Researcher: The surface this antibody Fv covers is mostly strands and loops, with aromatic side chains flanked by charged ones. It belongs to a MaoC-like domain-containing protein from Rhodobacterales.

Target: MPKKSDLIHWEDIVIPSRFQTPHKQVSGQDIKKFAATFDPQPYHLDRDAAKASLFGGLCASGWHICAIMMRLLSDTMEQGNIQFLGNDEIPRLKWLFPVFEDDKVQAEINFIQKSPPVNAADFGTVEASIQVKNQNEKLVMALTATLMIKAGSSHGVY

Starting Fv: VH: QVQLVQSGAEVKKPGASVKVSCRASGYTDSFSQDSWVRQAPGQGLEWMGWIMPEFPIEDYSQKLQGRVTMTTDTSTNTVYMELRTLQSDDTAVYYCARVDLSGGIFGFLDGVDVWGQGTTVTVSS VL: DVVMTQSPLSLPVTLGQPASISCRSSQSFPYRFGQLELNWFQQGPGQSPRRLIYKLSNRDSGVPDRFSGSGSGTDFTLKISRVEAEDVGVYYCMQAMYSPDTFGGGTKVEIK

The two are predicted to dock like this:
């Protein structure tokens, strides 16, 4: 468990900062499991239907890729002891290329701007540009996110 | 109908920089990929890099990494390519190209591929 | 970077006859039916390039049906079923499956 003195608060965030995550393999079993629960389209559930579709093969729901990205982001915040409180907003998101079964995905997280706490809030925000790439470094998803980061206890003036 | 109009020809000495502009007219769109491609005299096409201003995201050829920068001015719908530390082998026609990404889902539907007229850059002592 | 090797470098053709241009990659492209990012461009004399074929086999808007693309693995082909005078120029393949995008060296098509 991180010590309180090692915690990274909003004011400690350096702009720009860049983080790369490990790769996560996306298995056909996981694709089907997610889709059965959350996005039950034939091309996410059945290889023959997927082969006949515009996708041409079993591929993950775009929302599944968002969930994987969120896990990779969360792990990055934890490893950096960054006091992440959640996403405020995702102003832009584009799915650019399918993630087929057994593809691997990796995120690159870029902190591009930060804004101080407003009113009585005990957090500030960070604007992040996030790229998700496959094993060939092909961009599969891109987004901008507004991250809420806890402000330090001595920082209440913003 | 989208058209890309590039700035005029340039003559430069070795060691100088060049900044080529590419202005889009007759269009409005929230997502695009803007690429730069060059062609030395009598040679083939060489990809230099692309930019997606909306995020932003950039990717540059490794050969040119550190010497090339791509920027945008959204108020004038203009993309810029700056190449620094010019050498004689940078003499080429420089093209901008645009793909509209707004109509695609998972990249199935490529938008219109539009090219500028090219900008000749000559590097000589 | 992925190297794209085109052959032949020069292709003299007779009007009305078929033509075929080969493109070979230094790395295999996994088969992704409908999603293989292999493109073909045409550049007429003194002209900017234009895209003819995207994603292996899809013709761009306004491209005549005498043009077709195919291939898999490392080997790709652009075919012109009946060459017309307007088809002269240089043809380039381009891959976007691996970063960075790379072009082939070009094939010059000219009328005998």
């Amino acid at each position: 468990m991180p010590k309180k003195s090692d915690l990274i608060h909003w004011e400690d965030i350096v702009i720009p900062s860049r983080f790369q995550t490990p790769h996560k393999q996306v298995s056909g079993q996981d694709i089907k499991k997610f889709a059965a629960t959350f996005d039950p389209q034939p091309y996410h559930l059945d290889r023959d239907a997927a082969k006949a579709s515009l996708f041409g093969g079993l591929c993950a729901s775009g929302w599944h890729i968002c969930a994987i990205m969120m896990r990779l982001l969360s792990d990055t915040m934890e490893q950096g002891n960054i006091q992440f409180l959640g996403n405020d907003e995702i102003p832009r998101l584009k799915w650019l290329f399918p993630v087929f079964e057994d593809d691997k995905v990796q995120a690159e997280i870029n902190f591009i701007q930060k804004s101080p706490p407003v009113n009585a809030a005990d957090f500030g925000t960070v604007e992040a540009s996030i790229q998700v790439k496959n094993q060939n470094e092909k961009l599969v998803m891109a987004l901008t996110a507004t991250l809420m980061i806890k402000a330090g206890s001595s920082h209440g003036v913003y | 109908q989208v058209q890309l109009v590039q700035s005029g020809a340039e003559v430069k000495k070795p060691g100088a920089s060049v900044k080529v502009s590419c202005r889009a007219s007759g269009y409005t769109d929230s997502f695009s990929q803007d690429s730069w491609v060059r062609q030395a005299p009598g040679q083939g096409l060489e990809w230099m890099g692309w930019i997606m201003p909306e995020f932003p995201i950039e990717d540059y050829s490794q050969k040119l990494q550190g010497r090339v920068t791509m920027t945008t001015d959204t108020s004038t719908n203009t993309v810029y390519m700056e190449l620094r530390t010019l050498q004689s082998d940078d003499t080429a026609v420089y093209y901008c190209a645009r793909v509209d990404l707004s109509g695609g889902i998972f990249g199935f539907l490529d938008g219109v591929d539009v090219w500028g007229q090219g900008t000749t850059v000559t590097v000589s002592s | 970077d992925v190297v794209m090797t085109q052959s032949p470098l020069s292709l003299p053709v007779t009007l009305g006859q078929p033509a075929s241009i080969s493109c070979r990659s230094s790395q295999s492209f996994p088969y992704r039916f409908g999603q293989l990012e292999l493109n073909w461009f045409q550049q007429g004399p003194g002209q900017s390039p234009r895209r003819l074929i995207y994603k292996l086999s899809n013709r761009d808007s306004g491209v005549p049906d005498r043009f077709s693309g195919s291939g898999s693995g490392t080997d790709f082909t652009l075919k012109i079923s009946r060459v017309e005078a307007e088809d002269v120029g240089v043809y380039y393949c381009m891959q976007a499956m691996y970063s960075p995008d790379t072009f082939g060296g070009g094939t010059k098509v000219e009328i005998k």

Modeller: Every structure and outcome here is computed, and none rests on a binding measurement. Binder residues carry HC or LC for heavy or light chain, and all others are the target's. Numbering is sequential along each chain, with no antibody scheme.

Researcher: What happens to affinity with HC P56R, HC F106Y and LC A96N?

Modeller: Predicted affinity rises, and this becomes the baseline. HC R56 trades a backbone hydrogen bond to target S129 for packing against I112 and a salt bridge with E127. HC Y106 stays among target F55, W95, F97 and P98 and adds a hydrogen bond to the G62 backbone. LC N96 preserves a backbone bond to K138. The new polar pairings may help, but no replacement earns the credit alone.

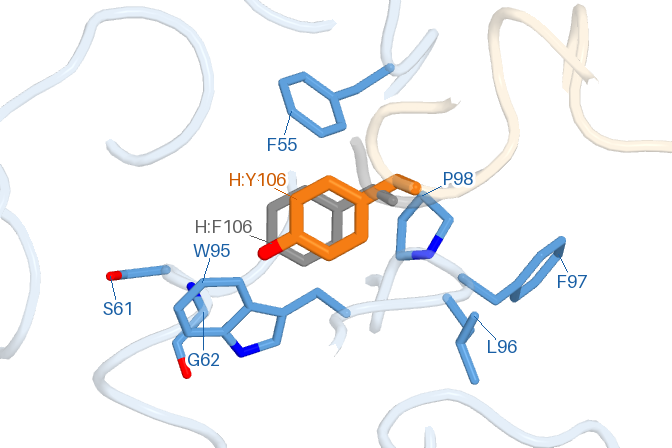
HC F106Y, with the old side chain gray and the new one orange, among blue target residues including F55, G62 and W95. In every panel, a dashed line is a polar contact in that particular model; a bond that most other predictions lack is treated as absent in the text.

Researcher: Is a variant with HC Y106W and LC F33Q expected to keep, gain or lose binding?

Modeller: It is likely to keep it, and the baseline stays. HC W106 fits the same aromatic patch without the hydrogen bond to target G62, suggesting that a large ring can suffice. LC Q33 gives up only a glancing contact with F55 and G56.

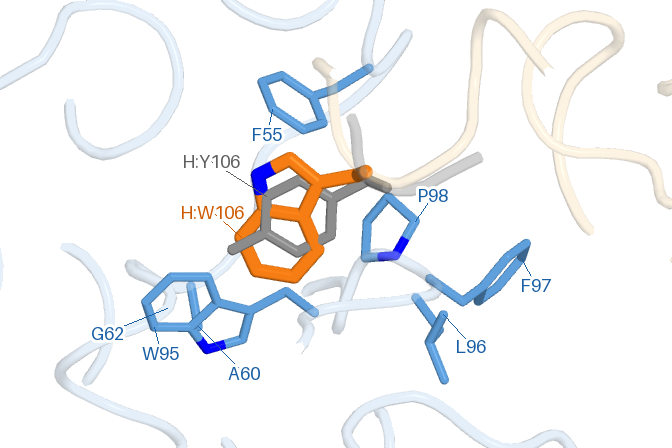
HC Y106W beside target F55, W95, F97 and P98.

Researcher: Would HC F108L with LC R32G outcompete the baseline?

Modeller: Yes, it is predicted to, and both carry forward. HC L108 covers target L54 and F55 as the ring did, while LC G32 loses the arginine's contact with F100. Elsewhere, HC L101 gains L96 and LC M97 gains F97, though HC Y106 eases off F97 and P98. Smaller side chains may let the loops settle differently.

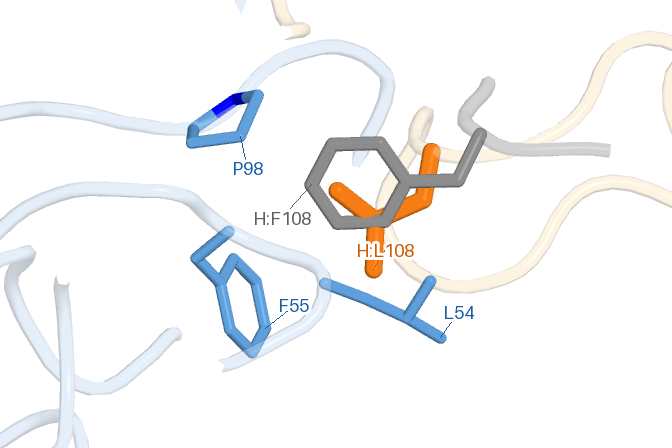
HC F108L beside target L54, F55 and P98.

Researcher: Do HC F31P, HC S102G and LC L36Y strengthen the binder's hold?

Modeller: Yes, modelled binding strengthens, and all three join the baseline. HC P31 surrenders most of the ring's contact with target R92, HC G102 only grazes K94 as serine did, and LC 36 has no lasting contact either way. These contacts don't explain the gain. Proline and glycine may alter loop shape, since HC Y106 gains a backbone bond with F97 and LC M97 reaches N136 and K138.

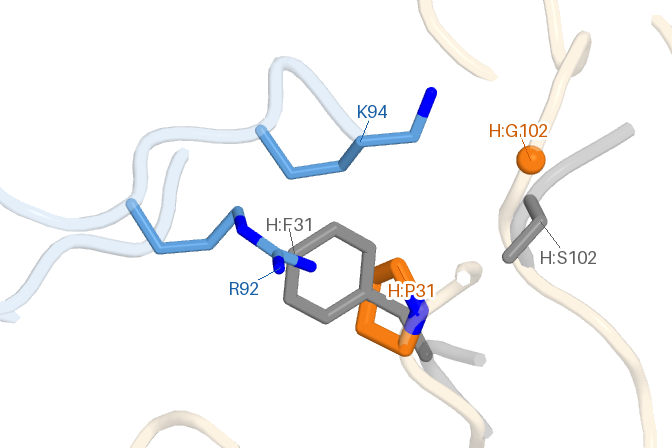
HC F31P and HC S102G near target R92 and K94.

Researcher: How does affinity respond to HC P31F, HC I57V and HC Y106R?

Modeller: It falls in the prediction, so the baseline stands. HC F31 regains target R92, and HC V57 retains Q131. HC R106 merely skims the patch that tyrosine filled, losing the bonds to G62 and F97. A flexible, charged side chain probably suits this aromatic surface poorly.

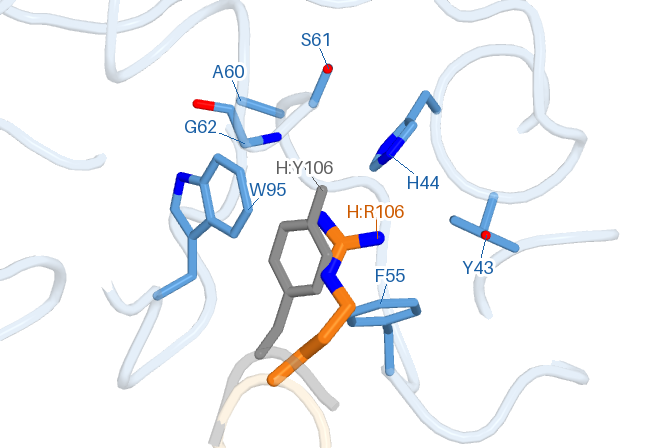
HC Y106R near target Y43, H44, F55 and W95.

Researcher: Should LC Y31E, LC Q35E and LC E37L keep, gain or lose binding?

Modeller: They are likely to lose binding, and are dropped. LC E31 loses the tyrosine's packing on target F97 and F100 and its hydrogen bond to D103, which may repel glutamate. LC E35 loses the bonds to the L54 and F55 backbone. LC L37 still meets F97 but cannot form the salt bridge with K138.

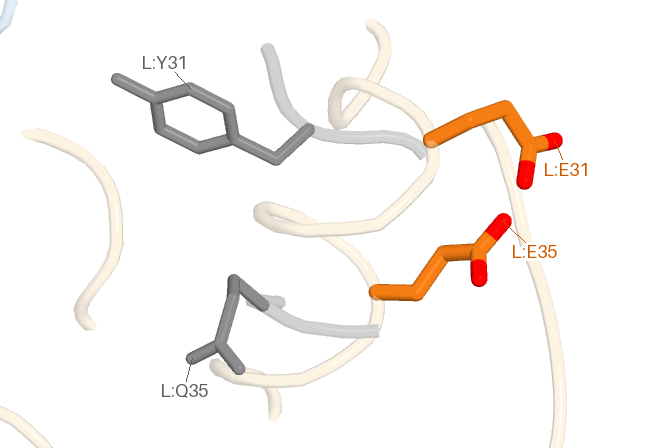
LC Y31E and LC Q35E, with the old binder laid onto the new pose and no target residue close enough to draw.

Researcher: Would LC Y31L with LC F33N beat the baseline for the target?

Modeller: No, it would be expected to lose. LC L31 keeps none of the tyrosine's contacts, so hydrophobicity alone seems insufficient there. LC N33 retains target F100 but no longer lies against G56 and G57.

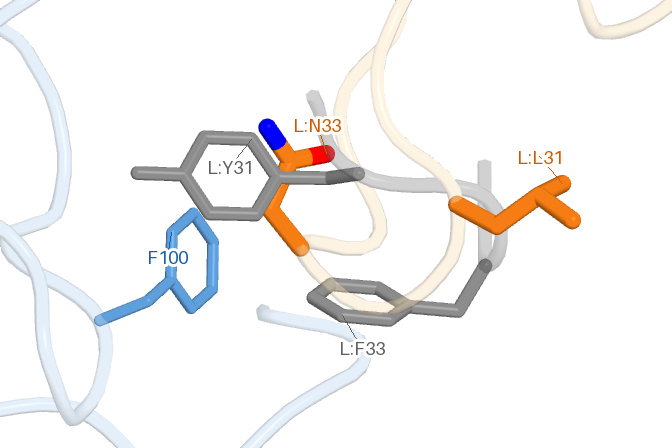
LC F33N and LC Y31L near target F100, with the old binder laid onto the new pose.

Researcher: Do HC F55L, LC Y31T and LC N96D tighten the hold?

Modeller: No, predicted binding gets far weaker. HC L55 keeps target R92, K94 and A142 but misses L93 and L143, which the ring reached. LC T31 loses F97, F100 and D103. LC D96 adds a salt bridge with K138, apparently too little to offset removing both rings.

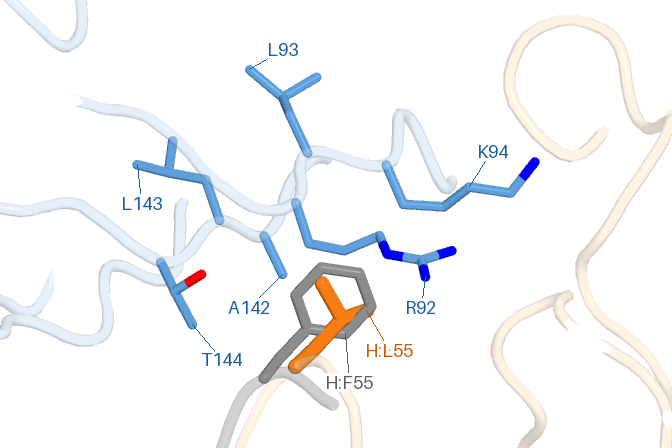
HC F55L beside target R92, L93, K94, A142 and L143.

Researcher: What do HC M52W, HC L101Y and LC Q35W do to affinity?

Modeller: Computed affinity falls. HC W52 keeps target L96 but loses L139, and HC Y101 loses both L96 and the backbone bond to K94. LC W35 spreads over F55, F97, P98 and F100 at the cost of glutamine's hydrogen bonds. The added bulk seems to displace well-placed polar contacts.

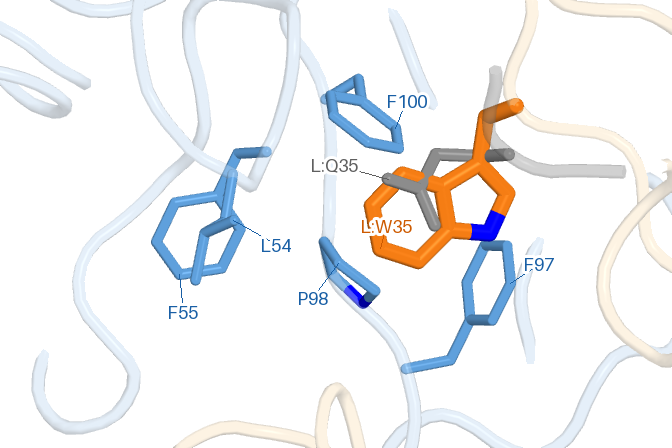
LC Q35W beside target L54, F55, F97, P98 and F100.

Researcher: Is binding likely to be kept, gained or lost with HC I57L and LC Y31L?

Modeller: A loss is predicted. HC L57 rests on target Q131 as isoleucine did, while LC L31 again lets go of F97, F100 and D103. The missing tyrosine is the likelier cause, though this step doesn't isolate it.

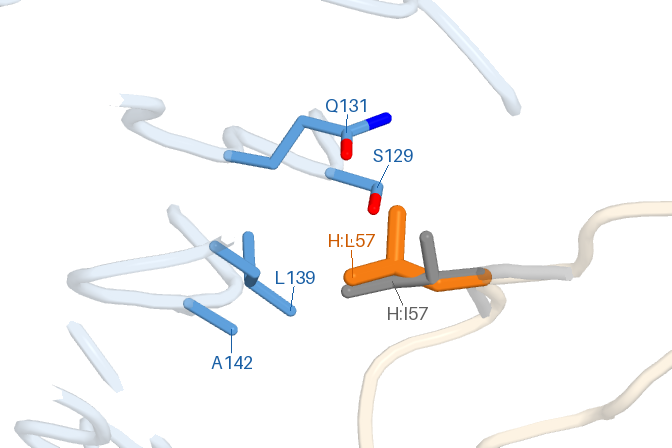
HC I57L near target S129, Q131, L139 and A142.

Researcher: Would a variant with HC F55I, HC Y106D and HC L108R outcompete the baseline?

Modeller: No, it is predicted to lose by a wide margin. HC I55 loses target L93, L143 and the backbone bond to S129. HC D106 only brushes target F55, and HC R108 leaves L54, F55 and P98. Charges are probably a poor match for that nonpolar patch.

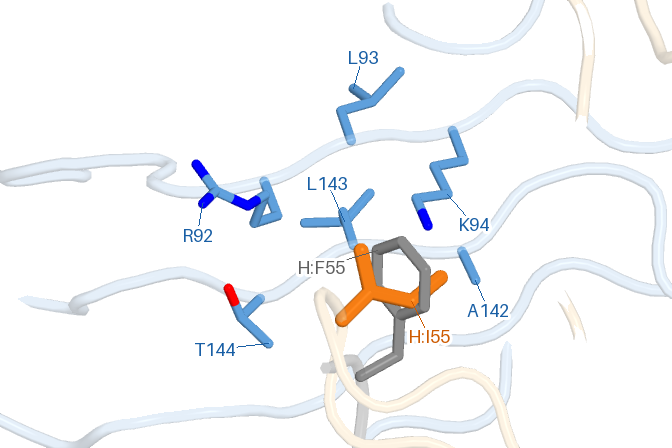
HC F55I beside target R92, L93, K94, A142 and L143.

Researcher: Does HC L108F with LC Y98S strengthen binding?

Modeller: No, modelled binding weakens. HC F108 keeps target L54 and F55 but loses P98, and LC S98 swaps packing on N136 for a hydrogen bond to its backbone. The bonds from HC Y106 to F97 and LC Y31 to D103 also vanish, suggesting that neighbouring loops shift.

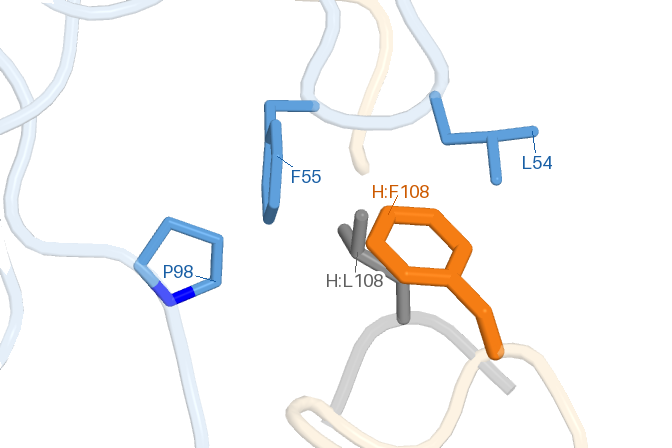
HC L108F beside target L54, F55 and P98.

Researcher: Where does affinity go with HC E54Q, HC I57N and HC L101S?

Modeller: Predicted affinity falls sharply. In the baseline, HC E54 forms a salt bridge with target R92, HC I57 rests on Q131, and HC L101 contacts K94 and L96. The variant cannot be placed reliably, so its contacts are unknown. Removing a charge and two hydrophobic side chains may undermine the grip on these strands.

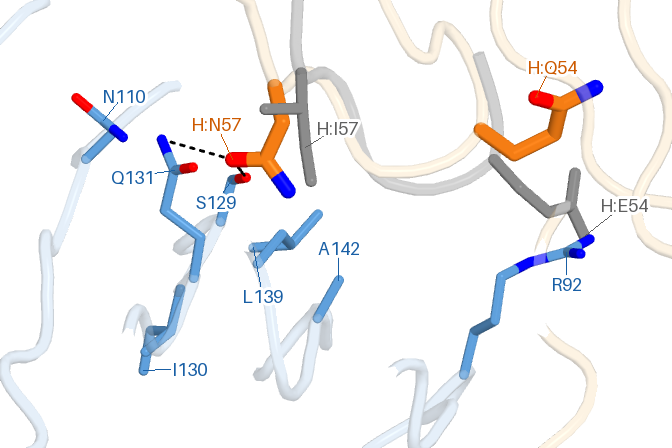
HC I57N and HC E54Q with target R92, S129, Q131 and A142.

Researcher: Would you expect HC M52I, HC Y106M and HC L108Y to keep, gain or lose binding?

Modeller: The expectation is a loss. HC I52 leaves target L96 and scarcely reaches L139. HC M106 retains F55 and W95 without the bonds to G62 and F97, and HC Y108 only grazes L54. All three appear to fit less closely.

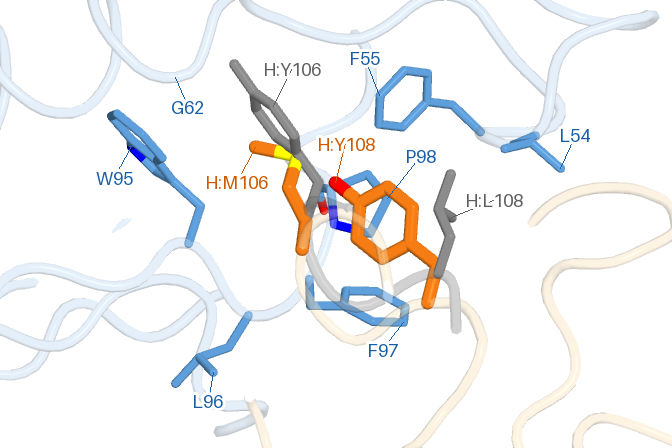
HC Y106M and HC L108Y near target L54, F55, G62 and W95.

Researcher: Would HC R56W with HC L108S win against the baseline?

Modeller: Plausibly not; they look evenly matched in the prediction, and the baseline stays. HC W56 loses the salt bridge but lies across target I112, E127, S129 and T144. HC S108 gives up the leucine's packing. A gain may cancel a loss, or neither may matter much.

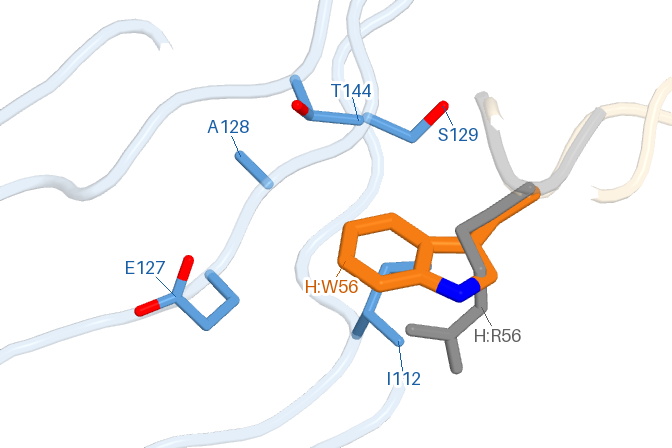
HC R56W beside target I112, E127, S129 and T144.

Researcher: Which design is best overall?

Modeller: The baseline from the fourth step, with a confidently modelled interface and far better predicted binding than the start. It carries HC F31P, HC P56R, HC S102G, HC F106Y, HC F108L, LC R32G, LC L36Y and LC A96N.

Final Fv: VH: QVQLVQSGAEVKKPGASVKVSCRASGYTDSPSQDSWVRQAPGQGLEWMGWIMPEFRIEDYSQKLQGRVTMTTDTSTNTVYMELRTLQSDDTAVYYCARVDLGGGIYGLLDGVDVWGQGTTVTVSS VL: DVVMTQSPLSLPVTLGQPASISCRSSQSFPYGFGQYELNWFQQGPGQSPRRLIYKLSNRDSGVPDRFSGSGSGTDFTLKISRVEAEDVGVYYCMQNMYSPDTFGGGTKVEIK

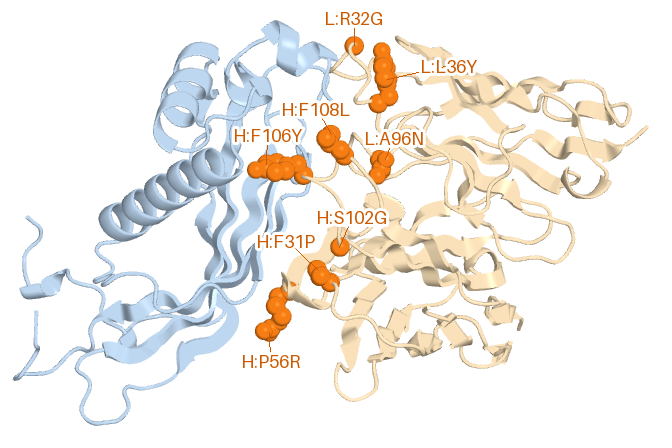
The final complex, with the target pale blue, the binder pale orange and side chains that differ from the start as orange spheres.

Researcher: What does this target want from a binder?

Modeller: Replacements come in groups, so each preference is an inference. The predictions favor three aromatic anchors: phenylalanine at HC 55 against the strands bearing target L93 and L143, tyrosine or tryptophan at HC 106 against target F55 and W95, and tyrosine at LC 31 against F97, F100 and D103.

Around these, they favor HC E54 and LC E37 opposite target R92 and K138, LC Q35 bonding to the target backbone, and moderately sized hydrophobic residues at HC 52, HC 57 and HC 101. Arginine at HC 56 with leucine at HC 108 does well, as does tryptophan with serine. They disfavor shrinking the anchors, placing charges against the aromatic patch, and putting bulky rings at HC 52, HC 101, HC 108 or LC 35.